# Substitutions in a nanobody designed against an anti-sigma factor

The target was an anti-sigma factor from Actinomycetes.

Target sequence: MAWTRQDQPQQAGTTEPRPDVELRLPAESVYAAVVRTTAAGLAARLDFTIDDIEDLRIAMSEATALVIPTADPGSDVFCRFTFGPGAGLLTVEIEAETTDEPTLDPNGFAWQVLDTLAQDASARSGDGRFAIRFTVRSQLAPQMSGPDR

Starting nanobody, numbered sequentially along the chain: EVQLVESGGGLVQPGGSLRLSCAASGFTFSSYAMSWVRQAPGKGLEWIGRINSGGSTYYNPSLKSLVTISRDNSKNTLYLQMNSLRAEDTATYYCARSKWDIVGPPPNPLEDLDYWGQGTTVTVSS

The predicted pose of the binder on its target:
Amino acid sequence: MAWTRQDQPQQAGTTEPRPDVELRLPAESVYAAVVRTTAAGLAARLDFTIDDIEDLRIAMSEATALVIPTADPGSDVFCRFTFGPGAGLLTVEIEAETTDEPTLDPNGFAWQVLDTLAQDASARSGDGRFAIRFTVRSQLAPQMSGPDR
Amino acid sequence: EVQLVESGGGLVQPGGSLRLSCAASGFTFSSYAMSWVRQAPGKGLEWIGRINSGGSTYYNPSLKSLVTISRDNSKNTLYLQMNSLRAEDTATYYCARSKWDIVGPPPNPLEDLDYWGQGTTVTVSS
């Protein structure tokens, strides 16, 4: 017998906020450059330094390399960008449709690079999807004492 | 059908220790991240922590020194070890399955829980 507690989170649990920018691309490595270029352009408008943008490009390269190959043949990859909260933060999520439910190796080189370059990097697998989410911060942005969130 | 059954609750004196168990069936236990959640009388749900399929744990920062989560995939069993219990730890303790297998901090730890046990009550009282 399975059961679910009815007083659990109806609040934030049903949907995440819409991203500020979303790309839908065929799940092919050739499109990773489009994703990286978009990320760099967004970061340039958020007062990211040239060094911060280079770190972002490396993080995007590692994240796309982890996600795109997991995708089912003929499927799409979604890349989502969210600004904030506060100045100089960019959150990226890259998600593939996959029935294989891949296992992330937290000791793998690509993951270690991503985890080093970004804040709060996480990977999740399930429900026919595999996603990596991470946040990068501009070194020059004013520190936000974020009471929100 | 998914079933989660907690056990090991009961009355314990302040300063004591207690280990809770959660027996899982109806799914491939070893493939899922699992969480413990508690609810004190008259309070909301408090997420305790998570252990993923590979054994990686992540704890609520306010509780991490007090609890240890482990799993035995050969027995389809999740465990919560609690030490140095206080009256404030009186609660119903639930195990729950995450719909995601996760590495790193969960963005919405309670939102990701799709199946819950019935709970086991722990009372810390002199």

Every structure and outcome here was computed, not measured in an assay.

## Trial 1: V103F

V103F was predicted to be unfavorable for binding the target. In the starting design, which served as the first template, V103 of the CDR3 loop rested against target L104 and W111 and formed a backbone hydrogen bond with target A123. With phenylalanine, the nanobody could not be placed reliably. The ring was perhaps too large for this hydrophobic patch, and valine stayed.

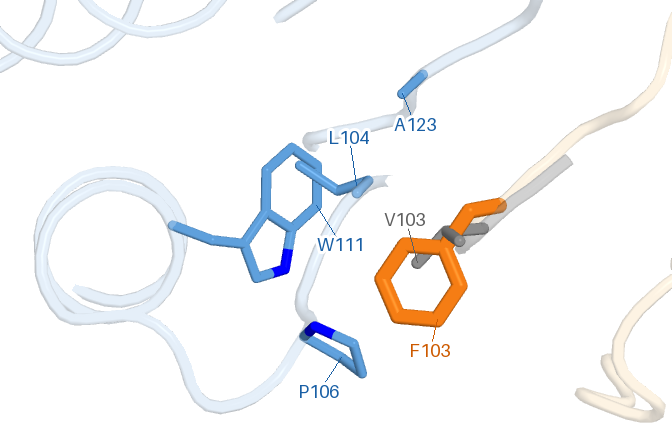
V103F beside target L104, W111 and A123, with the old side chain in gray, the new one in orange and target residues in blue. Each close-up shows one of several predicted models, with close polar atoms joined by dashes; some don't hold up in repeat predictions, and the text doesn't count them.

## Trial 2: W100F

Under W100F, the predicted affinity hardly moved. W100 in CDR3 lay across target R124, S125, G126 and R129. Phenylalanine covered much the same stretch, touching target D127 instead of R129, which suggested that a smaller aromatic face could do the job. With no clear gain, the template kept tryptophan.

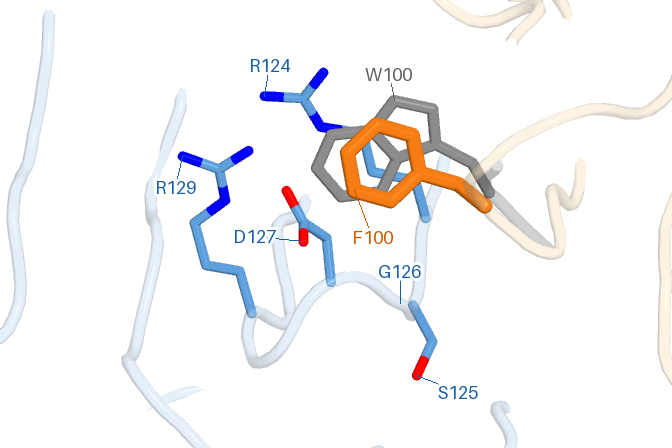
W100F with target R124, S125, G126, D127 and R129.

## Trial 3: P105R

The P105R variant was predicted to bind more strongly, and it became the template. P105 in CDR3 had leaned on target D120, whereas arginine made a backbone hydrogen bond with target A121. Proline lacks an amide hydrogen and restricts the main chain, so removing it plausibly allowed this pairing. The new positive charge was a less obvious help, since it sat near target R149.

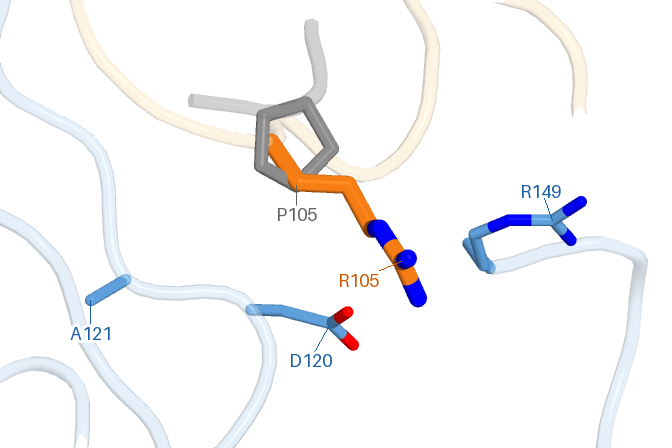
P105R with target D120, A121 and R149.

## Trial 4: G104L

With G104L, affinity for the target was expected to fall sharply. G104 in CDR3 only grazed target W111, A121 and S122, yet the leucine variant had no dependable binding arrangement. Glycine may have let the loop lie close to the target, or bend in a way that leucine could not. It remained in the template.

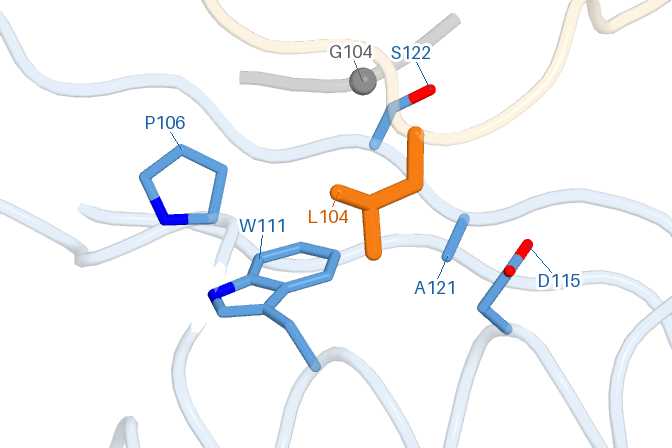
G104L with target W111, A121 and S122.

## Trial 5: P106N+E111R

The prediction for P106N+E111R was strongly unfavorable, and the pair was dropped. In CDR3, binder P106 had contacted target S122, and binder E111 had contacted target T14. Neither replacement held a consistent contact. Binder L4 also lost target A2, and binder W116 lost target Q8. A looser loop or the charge reversal could have been responsible, but the trial did not separate them.

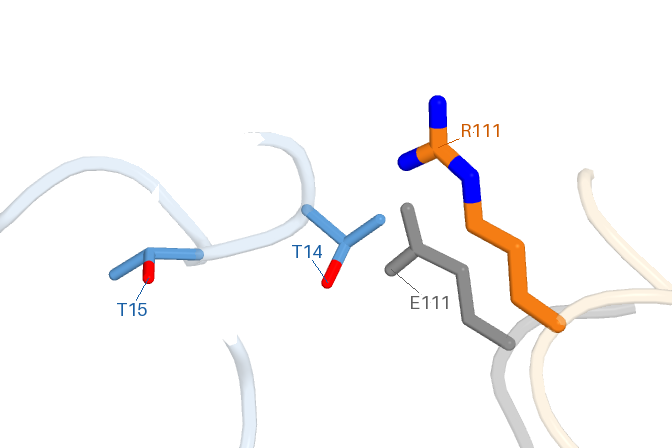
E111R with target T14 and T15.

## Trial 6: L113Q

Under L113Q, the modelled affinity moved downward, so leucine stayed. L113 in CDR3 had brushed target R5, while glutamine found no lasting partner. The nanobody shifted, separating binder Q3 from target M1, and binder L4 and Y115 from target A2. The hydrophobic leucine may have mattered more for supporting the loop than for touching the target.

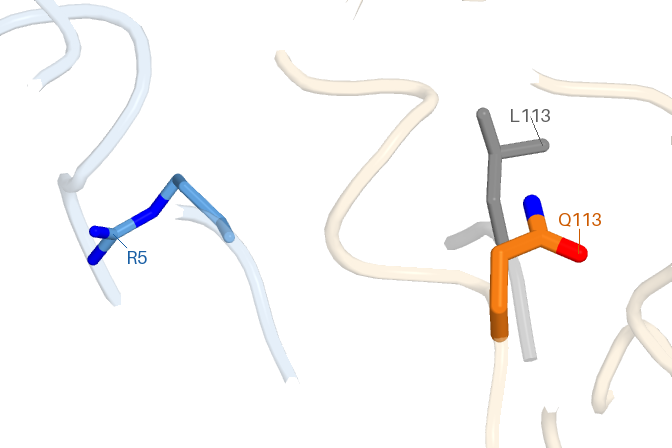
L113Q with target R5.

## Trial 7: N108Y

The N108Y variant was predicted to bind less strongly and was set aside. Neither asparagine nor tyrosine at this CDR3 position engaged the target consistently, so the contacts did not explain the loss.

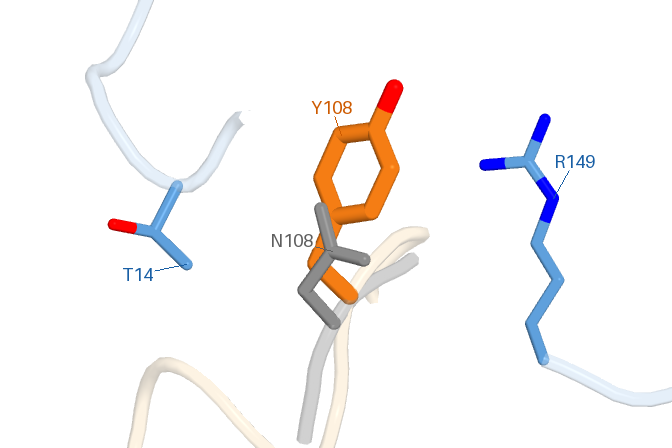
N108Y with target T14 and R149.

## Trial 8: R105Y

With R105Y, affinity was expected to stay about level. Tyrosine preserved the CDR3 backbone hydrogen bond to target A121 and removed the like charge near target R149, although binder Q3 and Y115 lost their contacts with target M1 and A2. That such different side chains fared alike suggested that the backbone pairing mattered more than arginine's charge. The template retained R105.

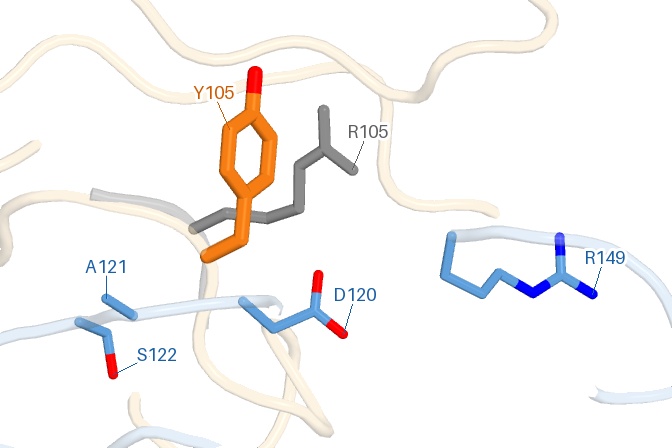
R105Y with target D120, A121, S122 and R149.

## Trial 9: I102L+G104L

I102L+G104L was computed to be strongly unfavorable, and neither substitution was kept. Both CDR3 residues had made only light contact, I102 with target A123 and R124, and G104 with target W111, A121 and S122. No trustworthy complex emerged for the variant. G104L alone had behaved the same way and could account for the loss, leaving the effect of I102L unknown.

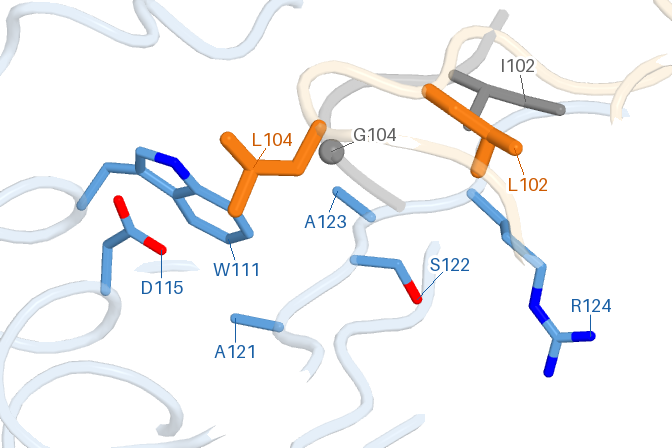
I102L+G104L with target W111, A121, S122, A123 and R124.

## Trial 10: P107A

Under P107A, the predicted affinity moved upward, and the variant became the template. P107 in CDR3 had no regular partner, but alanine settled against target D120. Salt bridges also appeared farther along the loop, from binder E111 to target R133 and from binder D112 to target R124. Releasing the proline's constraint probably let the loop bring its acidic side chains up to these arginines.

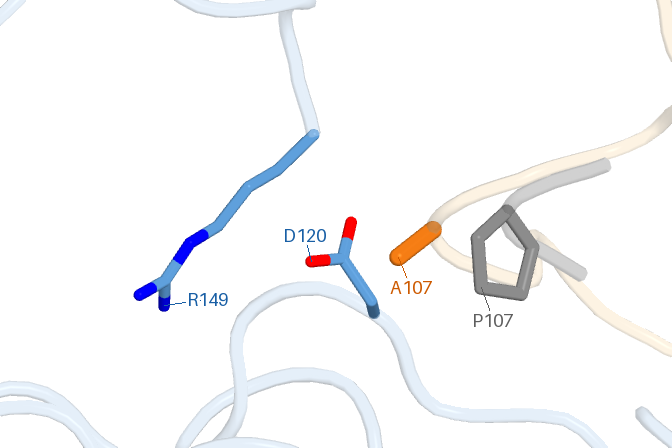
P107A with target D120 and R149.

## Trial 11: I102V+R105W

The I102V+R105W variant was predicted to bind far less strongly and was discarded. In CDR3, valine kept isoleucine's glancing contacts with target A123 and R124 but not S122, and tryptophan kept the backbone hydrogen bond to target A121. The nanobody shifted on the target. These small contact changes did not explain so large a loss, and neither substitution could be singled out.

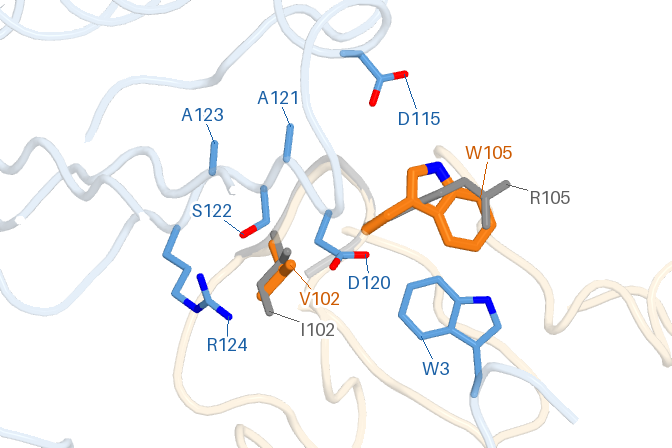
I102V+R105W with target A121, S122, A123 and R124.

## Trial 12: A107K+E111H

With A107K+E111H, affinity was expected to drop steeply, and the template was unchanged. In CDR3, lysine exchanged alanine's contact with target D120 for hydrogen bonds to the backbone of target D115 and A118, plus a salt bridge with D115. Histidine lost the glutamate's salt bridge to target R133 and merely skimmed target R5. The nanobody bound in a different arrangement in the model, a reminder that attractive new contacts can accompany a poorer overall fit.

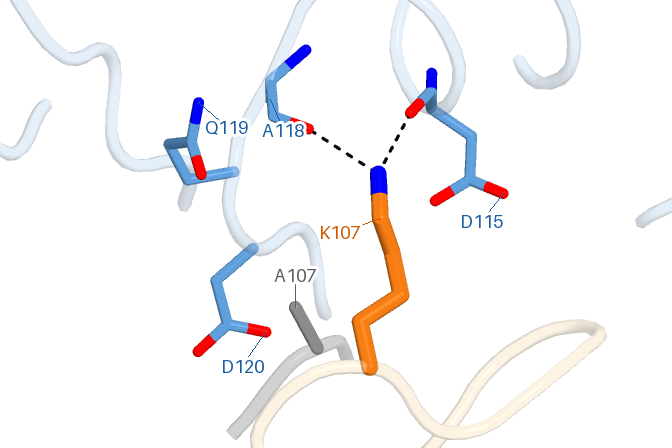
A107K with target D115, A118 and D120, with the old binder laid onto the new pose.

## Trial 13: D101N+R105P

The prediction for D101N+R105P was strongly unfavorable, so both were left behind. D101 and R105 had tied the CDR3 backbone to that of target S125 and A121, respectively, and the variant's placement was uncertain. Restoring proline probably disrupted the bond to A121, but losing the aspartate's charge may also have contributed.

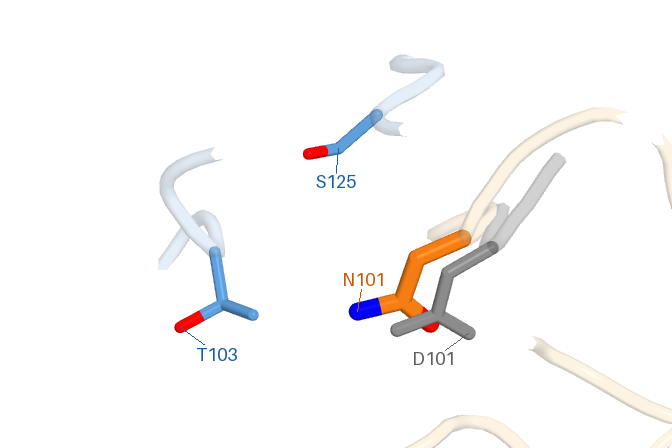
D101N with target T103 and S125.

## Trial 14: E111L+D112R

Under E111L+D112R, the computed affinity moved far downward. In CDR3, E111 had paired with target R133 despite the nearby negative charge of target E16, and D112 had paired with target R124. The variant yielded no convincing complex. Leucine cannot form a salt bridge and arginine would tend to repel R124, so lost charge complementarity was a likely cause. Both acidic residues stayed.

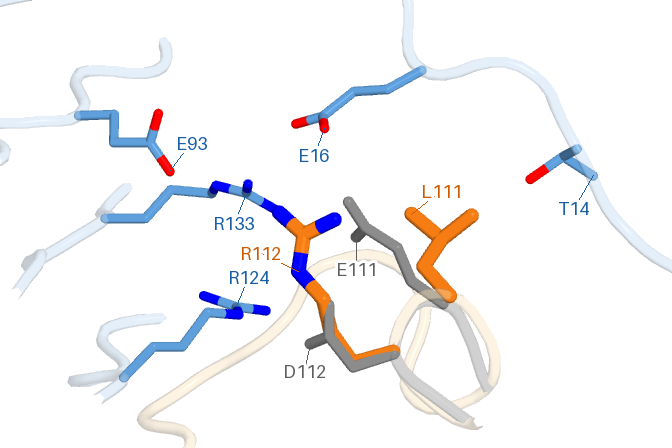
E111L+D112R with target E16, R124 and R133, with the variant laid onto the earlier design's pose.

## Trial 15: S53T+W100S

The S53T+W100S variant was predicted to bind less strongly and was not adopted. S53 in CDR2 had faintly touched target T103, a contact that threonine did not maintain. In CDR3, W100 had covered target R124 through D127 as well as R129, whereas serine only just reached R124, S125 and G126, and the nanobody shifted. Losing the aromatic surface seemed the likelier cause, though neither substitution was tested alone.

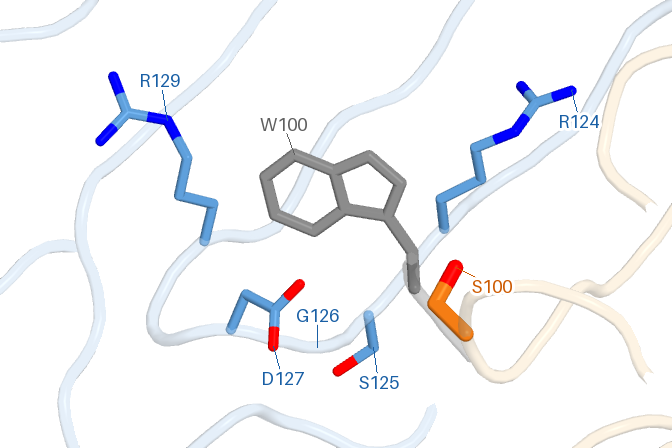
W100S with target R124, S125, G126, D127 and R129.

## Trial 16: I102W

With I102W, affinity was expected to decrease greatly, and isoleucine was retained. I102 in CDR3 had only marginal contact with target S122, A123 and R124, but tryptophan left the nanobody without a well-defined position. Its neighbors D101 and V103 both bonded to the target's backbone, and a bulky ring between them may have disturbed that alignment.

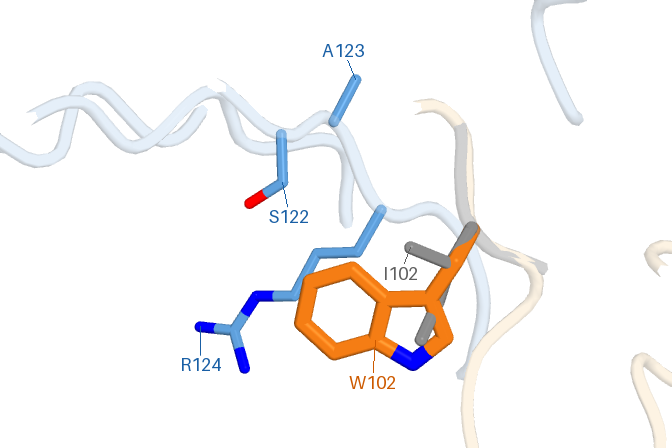
I102W with target S122, A123 and R124.

## Trial 17: A33S+S56Y

A33S+S56Y was predicted to be favorable, and both substitutions entered the template. Position 33 in CDR1 had no persistent target contact before or after. In CDR2, S56 had scarcely reached target P106, whereas tyrosine rested against it, and the nanobody adjusted its position. Aromatic rings often stack well on proline, which offered a plausible explanation, although an indirect contribution from A33S could not be excluded.

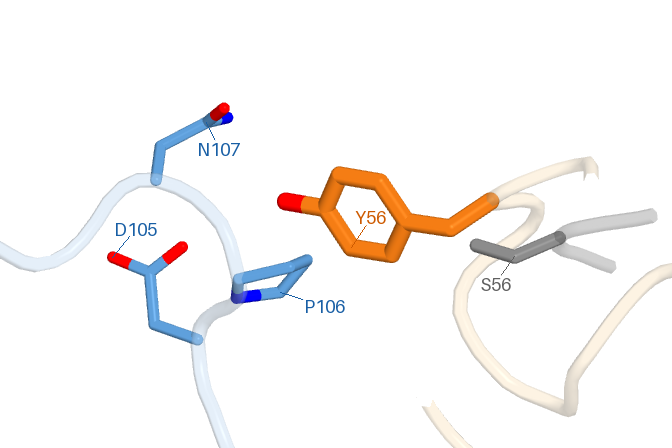
S56Y with target D105, P106 and N107.

## Trial 18: D101S

Under D101S, the predicted affinity moved sharply downward, so aspartate stayed. Serine preserved the CDR3 backbone hydrogen bond to target S125, but the nanobody shifted. The direct contact therefore did not explain the loss. The aspartate side chain may have helped through its charge or by shaping the loop.

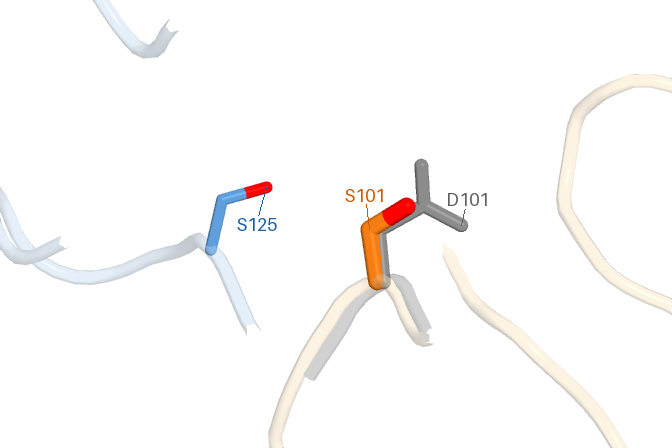
D101S with target S125.

## The design with A33S+S56Y+P105R+P107A

The best design overall came from trial 17 and carried A33S+S56Y+P105R+P107A. It was predicted to bind far better than the starting nanobody, and its interface was modelled with confidence.

Final sequence: EVQLVESGGGLVQPGGSLRLSCAASGFTFSSYSMSWVRQAPGKGLEWIGRINSGGYTYYNPSLKSLVTISRDNSKNTLYLQMNSLRAEDTATYYCARSKWDIVGRPANPLEDLDYWGQGTTVTVSS

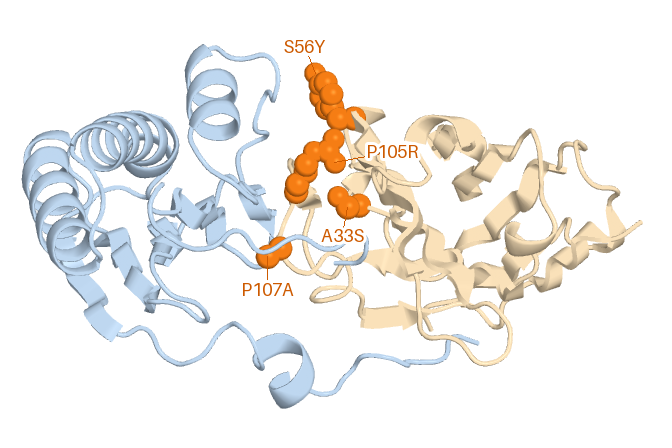
The whole final complex, with the target in pale blue, the binder in pale orange and the side chains that differ from the start as orange spheres.

## What this target wants from a binder

The predictions favored a CDR3 that paired backbone to backbone with the target, through binder D101, V103 and R105 opposite target S125, A123 and A121. Along this stretch they preferred aspartate at 101, isoleucine at 102, glycine at 104 and a compact valine at 103 against target L104, P106 and W111. Binder position 105 accepted arginine or tyrosine, while proline fared worse.

Around that core, the favored design had an aromatic residue at binder position 100, tryptophan or phenylalanine, over target R124 to G126, and tyrosine at 56 against target P106. The binder's own P106 met target S122, and a small alanine at 107 met target D120. Acidic side chains at binder 111 and 112 complemented target R133 and R124.

The predictions argued against extra bulk at binder positions 102 to 104, proline at 105 or 107, and serine at 101. Variants that removed the ring at 100 or the acids at 111 and 112 also fared poorly, though always as paired substitutions. Binder N108 and L113 were better left alone than changed to tyrosine and glutamine, despite having little or no contact with the target.